# A nanobody against a Pseudomonadota carrier domain

One glutamate on a helix of the target takes hydrogen bonds from three residues of the starting nanobody. It lies beside a largely hydrophobic surface of a carrier domain-containing protein from Pseudomonadota. All structures here are computer models, and every effect on binding is predicted from them rather than measured.

Target sequence, possibly one domain of the protein: MRKVIESVFLEVFKREADGDPLPDITETMILLDSGLDSLGFAILVVELEGRLGFDPFSLSEEAFYPQTFGEFIEFYEKNKP

Starting nanobody (VHH): EVQLLESGGGEVQPGGSLRLSCAASGFTDDIDLMSWYRQAPGKQREWVSTILLGVLTNYAESVKGRFTISRDNAKNTLYLQMSSLRAEDTAVYYCAKFVVDKDTDGVLVIKMYWGQGTLVTVKP

The two are predicted to dock like this:
């Protein structure tokens, strides 16, 4: 799952952060320092739903505050059907 | 005071069609990201389809080619056109809104809001 999330992130990044160098994707990368804004992350969520066939946000009753890329991936892995 | 109100559910024969509607109100975010989910008896709620900004759409494989998601910005309404319905499509269908934003500390926030659901029954 991690490789799929990384791949989709890079695809969205190339479209939305045009001209910026590709980030070094690490577990500690801060999501809002990645070059994507809130709309970019909305696009990422939609693309991941299509690629994975699920999303983890429908299984949680609380707002989710991922700070790092590792936290974002962990949420998907923890809530995999 | 946000609100999502689904309508259009009912009973239909296999191969039939239904159109679900969801009226949205009270949301102030400018990222229009909405979805349909469904929950069959005894099963987990599952993703059906999502639309972003009225144009970017995705579908679960089980409904692709049979269901169409759409958005009417003037009426602030989300639609799901369902066709070629099957017994396995029987479920309570939920309208959902993703809010994707950042808090005052600049941390990404993702929260889902849900409607009450509308029942779709496909009978033999």

Numbering is sequential along each chain, with no antibody scheme. The glutamate is target E49, and its partners are binder Y37, W47 and T50. Each trial makes substitutions in the parent, the best binder so far.

## CDR3 and the target's loops

Trial 1 makes K111G in CDR3, removing a lysine side chain that rests against target A63. The modelled interaction gets weaker, and the parent stays. Glycine holds no steady contact with the target, so lost packing or a looser backbone may be the cost in this parent.

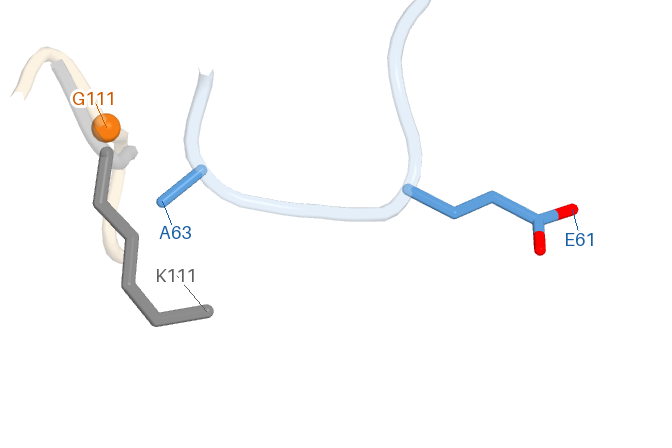
K111G near target E61 and A63, with the old side chain in gray, the new residue in orange and target residues in blue. Each close-up shows one of several predicted models, with close polar atoms joined by dashes; the discussion ignores those that don't recur across predictions.

Trial 2, D103L, replaces a CDR3 aspartate that only grazes target Y65. The predicted interaction is about as strong as before, and D103 remains. Leucine does pack against Y65, and binder K111 gains a hydrogen bond to the target E61 backbone, but binder V107 loses target Q67. These changes may offset one another.

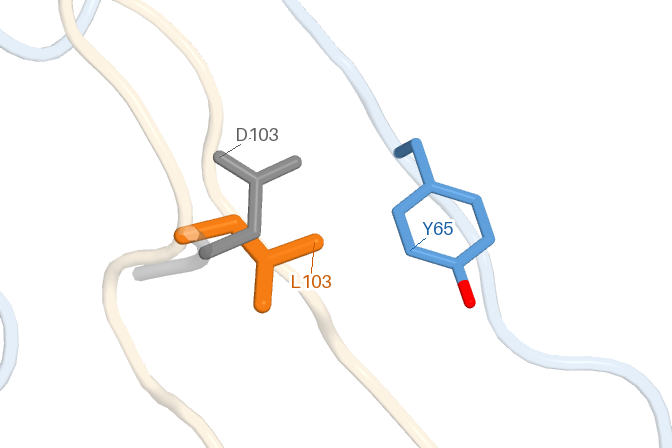
D103L beside target Y65.

Trial 3 tests I110R. This CDR3 isoleucine lies against target F57 and shares a backbone-to-backbone hydrogen bond with target F64. The modelled interaction becomes far weaker, and the substitution is dropped. The variant cannot be placed on the target with confidence, plausibly because a long, charged side chain suits this aromatic patch poorly.

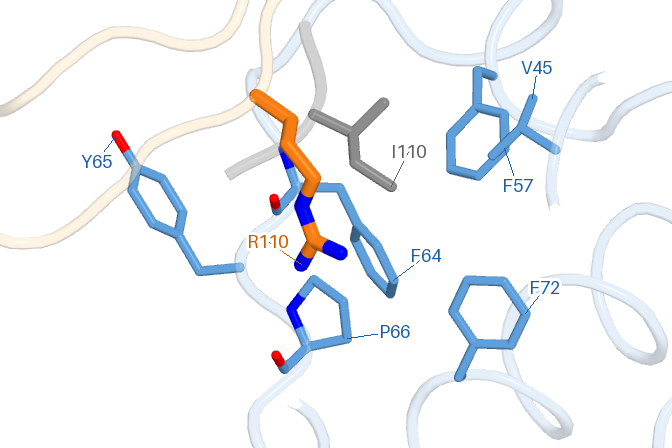
I110R laid onto the parent's pose, with target V45, F57, F64, Y65, P66 and F72.

## Around the helical face

Trial 4 combines T50N/V107L. In CDR2, T50 hydrogen-bonds to target E49, while V107 in CDR3 touches target Y65 and Q67. The pair weakens the computed interaction and is discarded. N50 keeps the hydrogen bond and adds target V46, whereas L107 retains only Q67. Binder L33 and F98 gain target V46 and D55, respectively. The contacts do not clearly explain the decline, and neither substitution can be singled out.

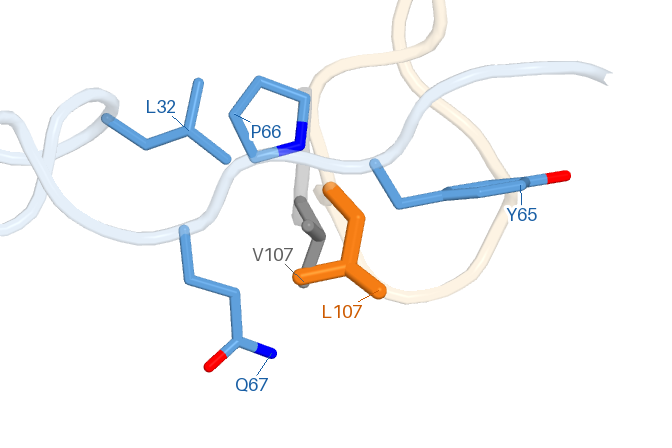
V107L with target L32, Y65, P66 and Q67.

In trial 5, F98W enlarges a CDR3 ring that sits against target V45 and F57. The modelled interaction gets stronger, and this variant becomes the parent. Tryptophan keeps both contacts and reaches target D55, so it probably fills the space more fully. Meanwhile, binder L33 gains packing against target V46 and binder N58 loses it.

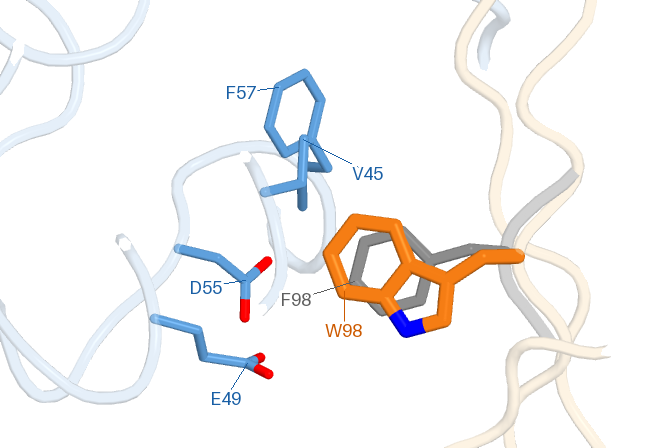
F98W among target V45, E49, D55 and F57.

Trial 6, I110L, swaps the isoleucine that meets target F57 and the F64 backbone for its isomer. The predicted interaction is much weaker, so I110 stays. No reliable binding arrangement emerges. Since leucine fares as badly as arginine, the position seems to need isoleucine's shape, whose beta branch may also support the backbone pairing.

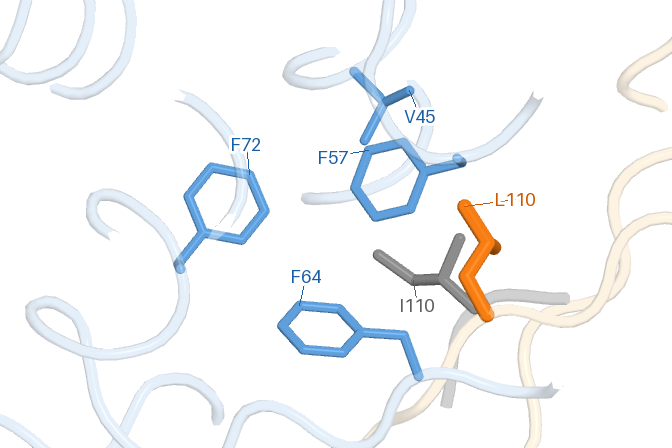
I110L superimposed on the parent's pose, with target V45, F57, F64 and F72.

Trial 7 makes L52D in CDR2, where leucine nestles among target L39, A42, I43 and V46. The modelled interaction weakens sharply, and the parent is retained. The variant's placement is uncertain. A likely cause is that aspartate gives up hydrophobic packing and brings a charge to a surface with nothing to balance it.

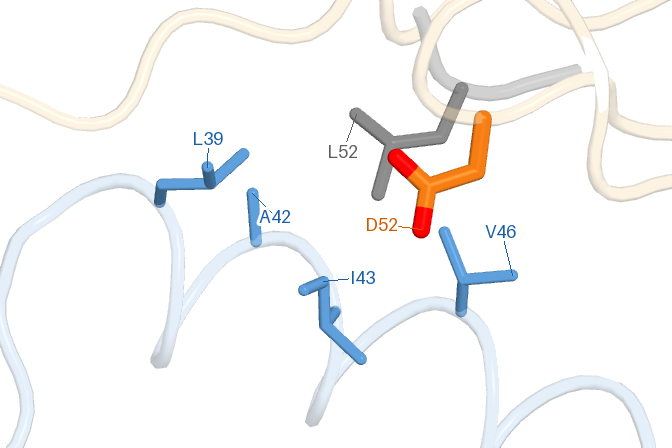
L52D with target L39, A42, I43 and V46.

Next door, trial 8 applies L53M to a leucine touching target L39. Predicted strength hardly moves, and leucine is kept. Methionine only brushes L39, which suggests that this contact contributes little.

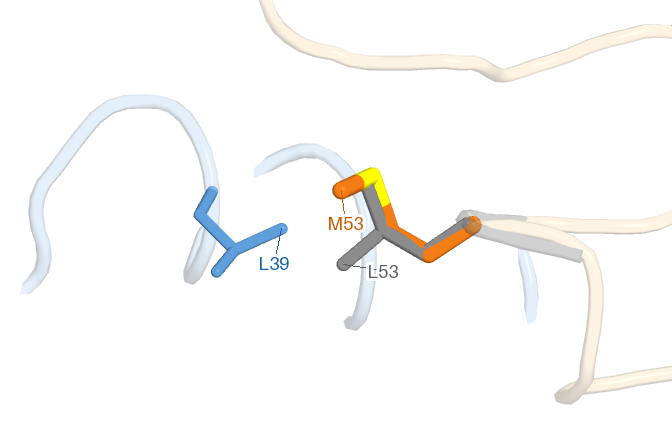
L53M beside target L39.

Trial 9 pairs W98Y/M112L in CDR3. The tryptophan contacts target V45, D55 and F57, and the methionine contacts target F57 and S58. A far weaker modelled interaction results, and neither substitution is carried forward. Both new residues keep those partners, Y98 adds hydrogen bonds to target E49 and D55, and binder V100 gains target S38. The contacts alone do not explain the loss. Burying a hydroxyl between two carboxylates might cost more than it returns, but this trial does not separate the substitutions.

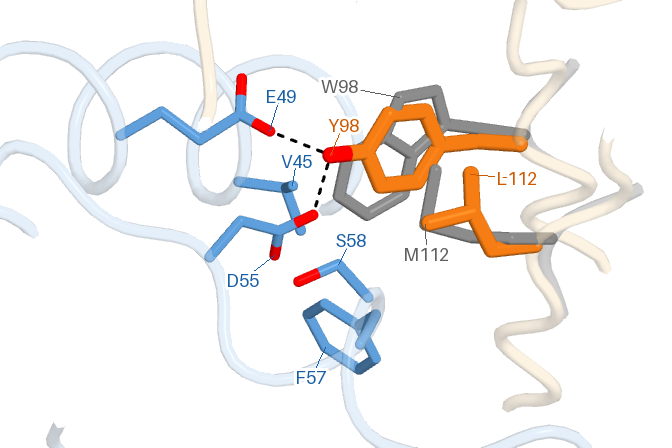
W98Y/M112L with target V45, E49, D55, F57 and S58.

## The CDR3 tip

Trial 10, V107T, puts a hydroxyl on the side chain that touches target Y65 and Q67. The computed interaction holds steady, and the parent is unchanged. Threonine keeps Y65 but not Q67, and binder D103 now also meets Y65. A polar residue with valine's shape appears acceptable here.

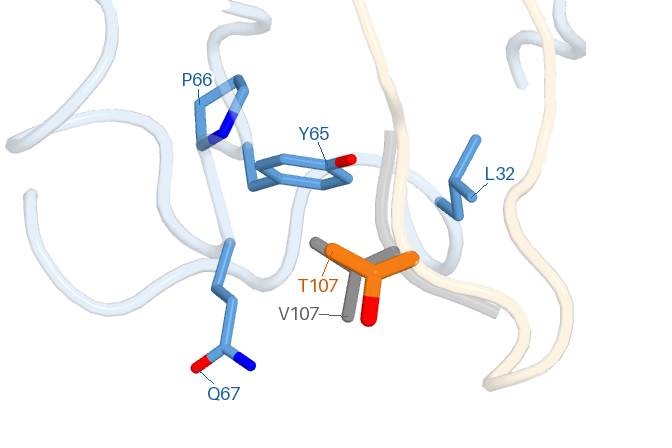
V107T near target L32, Y65, P66 and Q67.

Trial 11 introduces K102Q at a CDR3 lysine lying against target L32. There is no appreciable change in the modelled interaction, and the substitution is not kept. Glutamine makes the same contact, so the positive charge seems dispensable.

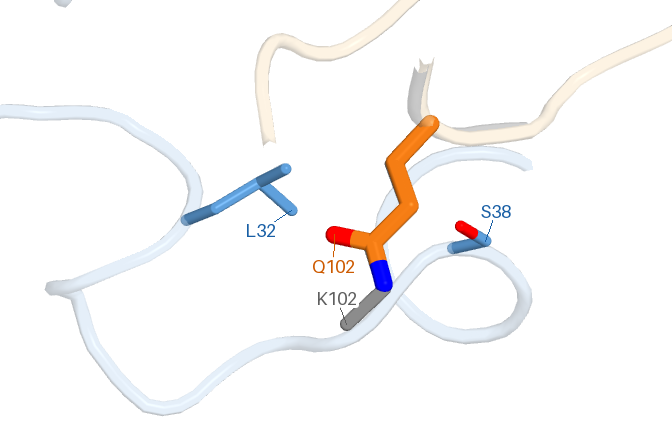
K102Q with target L32 and S38.

Trial 12 replaces the same lysine, still against target L32, through K102F. This strengthens the predicted interaction and gives a new parent. Phenylalanine contacts target L31, L32, D37, S38 and F41, and its backbone hydrogen-bonds to S38. Binder D101 also bonds to S38, while binder L108 shifts from target L32 to L31. The ring probably fills a partly hydrophobic recess that lysine and glutamine leave unused.

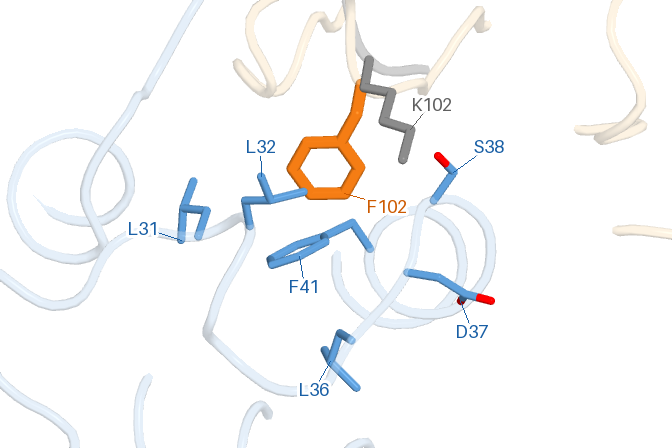
K102F among target L31, L32, L36, D37, S38 and F41.

Trial 13 makes V100I/V107T in CDR3. The first valine touches target F41 and A42, and the second now touches only target Y65. The modelled interaction is about level with the parent's, so both valines stay. I100 keeps only A42, and T107 keeps Y65. Binder Y37 gains packing with target D55, while binder L33 and F102 lose theirs with target V46 and S38. Both substituted positions seem to tolerate similar beta-branched residues.

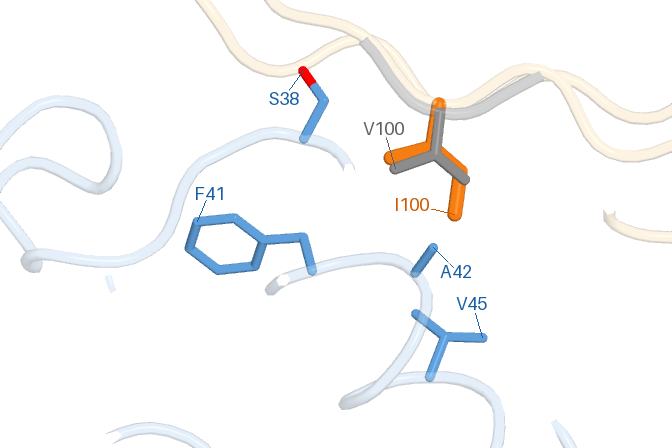
V100I with target S38, F41, A42 and V45.

## The flanks of the interface

Trial 14 tests I31V/M112L. In CDR1, I31 meets target S38 and L39, while M112 in CDR3 lies on target F57 and S58. Predicted strength stays much the same, and the pair is set aside. V31 loses L39, L112 keeps both partners, and binder Y37, L33 and F102 change contacts as in trial 13. The tolerance of L112 here hints that W98Y was the main problem in trial 9.

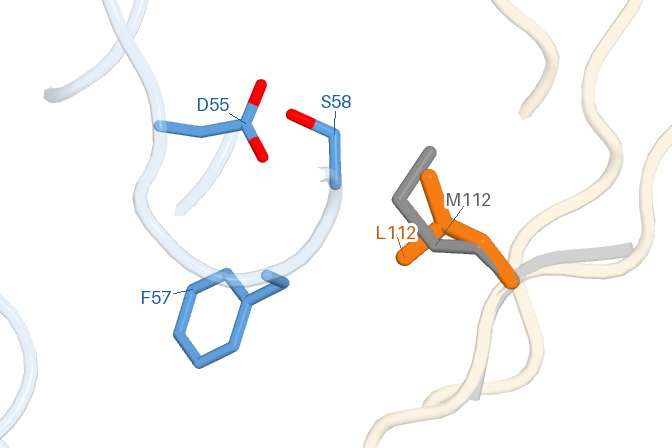
M112L near target D55, F57 and S58.

Trial 15 applies K111G to the current parent, where the lysine touches target A63 and hydrogen-bonds to the target E61 backbone. The modelled interaction is essentially unchanged, and K111 remains. Glycine barely reaches A63, and binder Y37 gains packing with target D55. The contacts leave the difference from trial 1 unexplained, though a CDR3 anchored by W98 and F102 may depend less on this lysine.

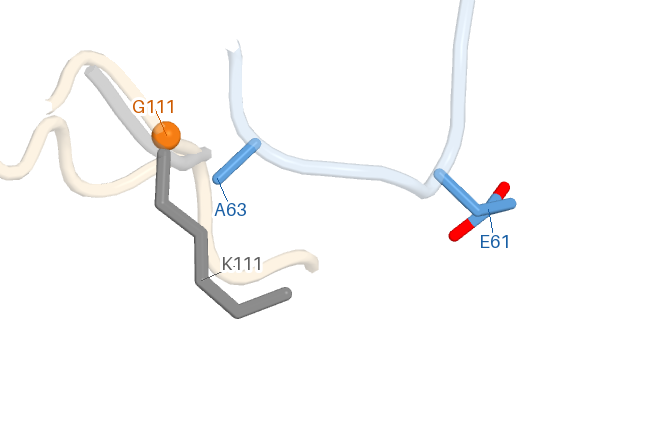
K111G with target E61 and A63.

Trial 16 combines N58R/M112L. In CDR2, N58 hydrogen-bonds to the target V46 backbone and touches target G50, while M112 rests on target F57 and S58. The computed interaction gets stronger, and both substitutions are kept. Arginine gives up the backbone bond, packs against V46 and G50, and forms a salt bridge with target E47. L112 keeps methionine's partners. Binder Y37 gains packing with target D55, and binder L33 and V100 lose target V46 and A42, respectively. The salt bridge is a plausible source of the gain, but N58R is never tested alone.

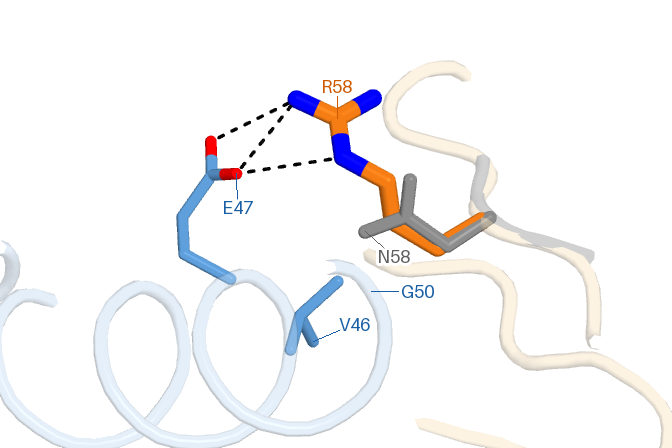
N58R beside target V46, E47 and G50.

## The whole interface

The best design is the trial 16 variant, carrying N58R/F98W/K102F/M112L. Its modelled interaction is far stronger than that of the start, and its interface is predicted with confidence.

Final sequence: EVQLLESGGGEVQPGGSLRLSCAASGFTDDIDLMSWYRQAPGKQREWVSTILLGVLTRYAESVKGRFTISRDNAKNTLYLQMSSLRAEDTAVYYCAKWVVDFDTDGVLVIKLYWGQGTLVTVKP

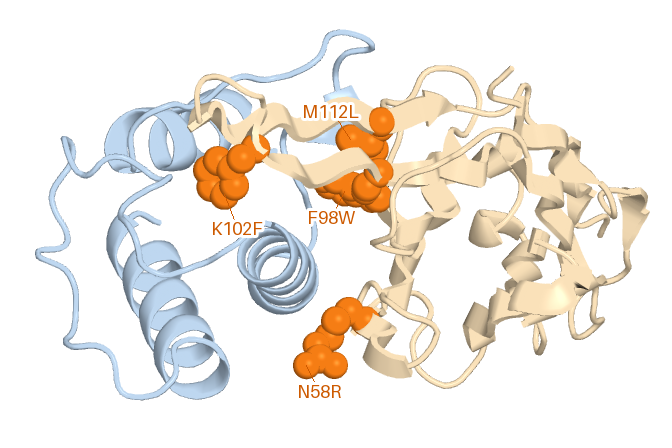
The final complex, with the target in pale blue, the binder in pale orange and the side chains of N58R/F98W/K102F/M112L as orange spheres.

The predictions favor a binder that keeps two hydrophobic anchors: leucine at 52 on the target helix, and isoleucine at 110 against target F57, with its backbone paired to target F64. They favor tryptophan at 98 and phenylalanine at 102, aromatic residues that extend the packing. Arginine at 58, facing target E47, is favored together with leucine at 112. Binder Y37, W47 and T50 still hydrogen-bond to target E49 in the best design, though their individual contributions are untested.

Binder positions 31, 53, 100, 103 and 107 accept some substitutions without predicted gain, and the value of K111 depends on the parent. The models argue against aspartate at 52, against arginine or even leucine at 110, and against the pairs T50N/V107L and W98Y/M112L. On this surface they appear to reward a well-fitted side chain more reliably than an extra hydrogen bond.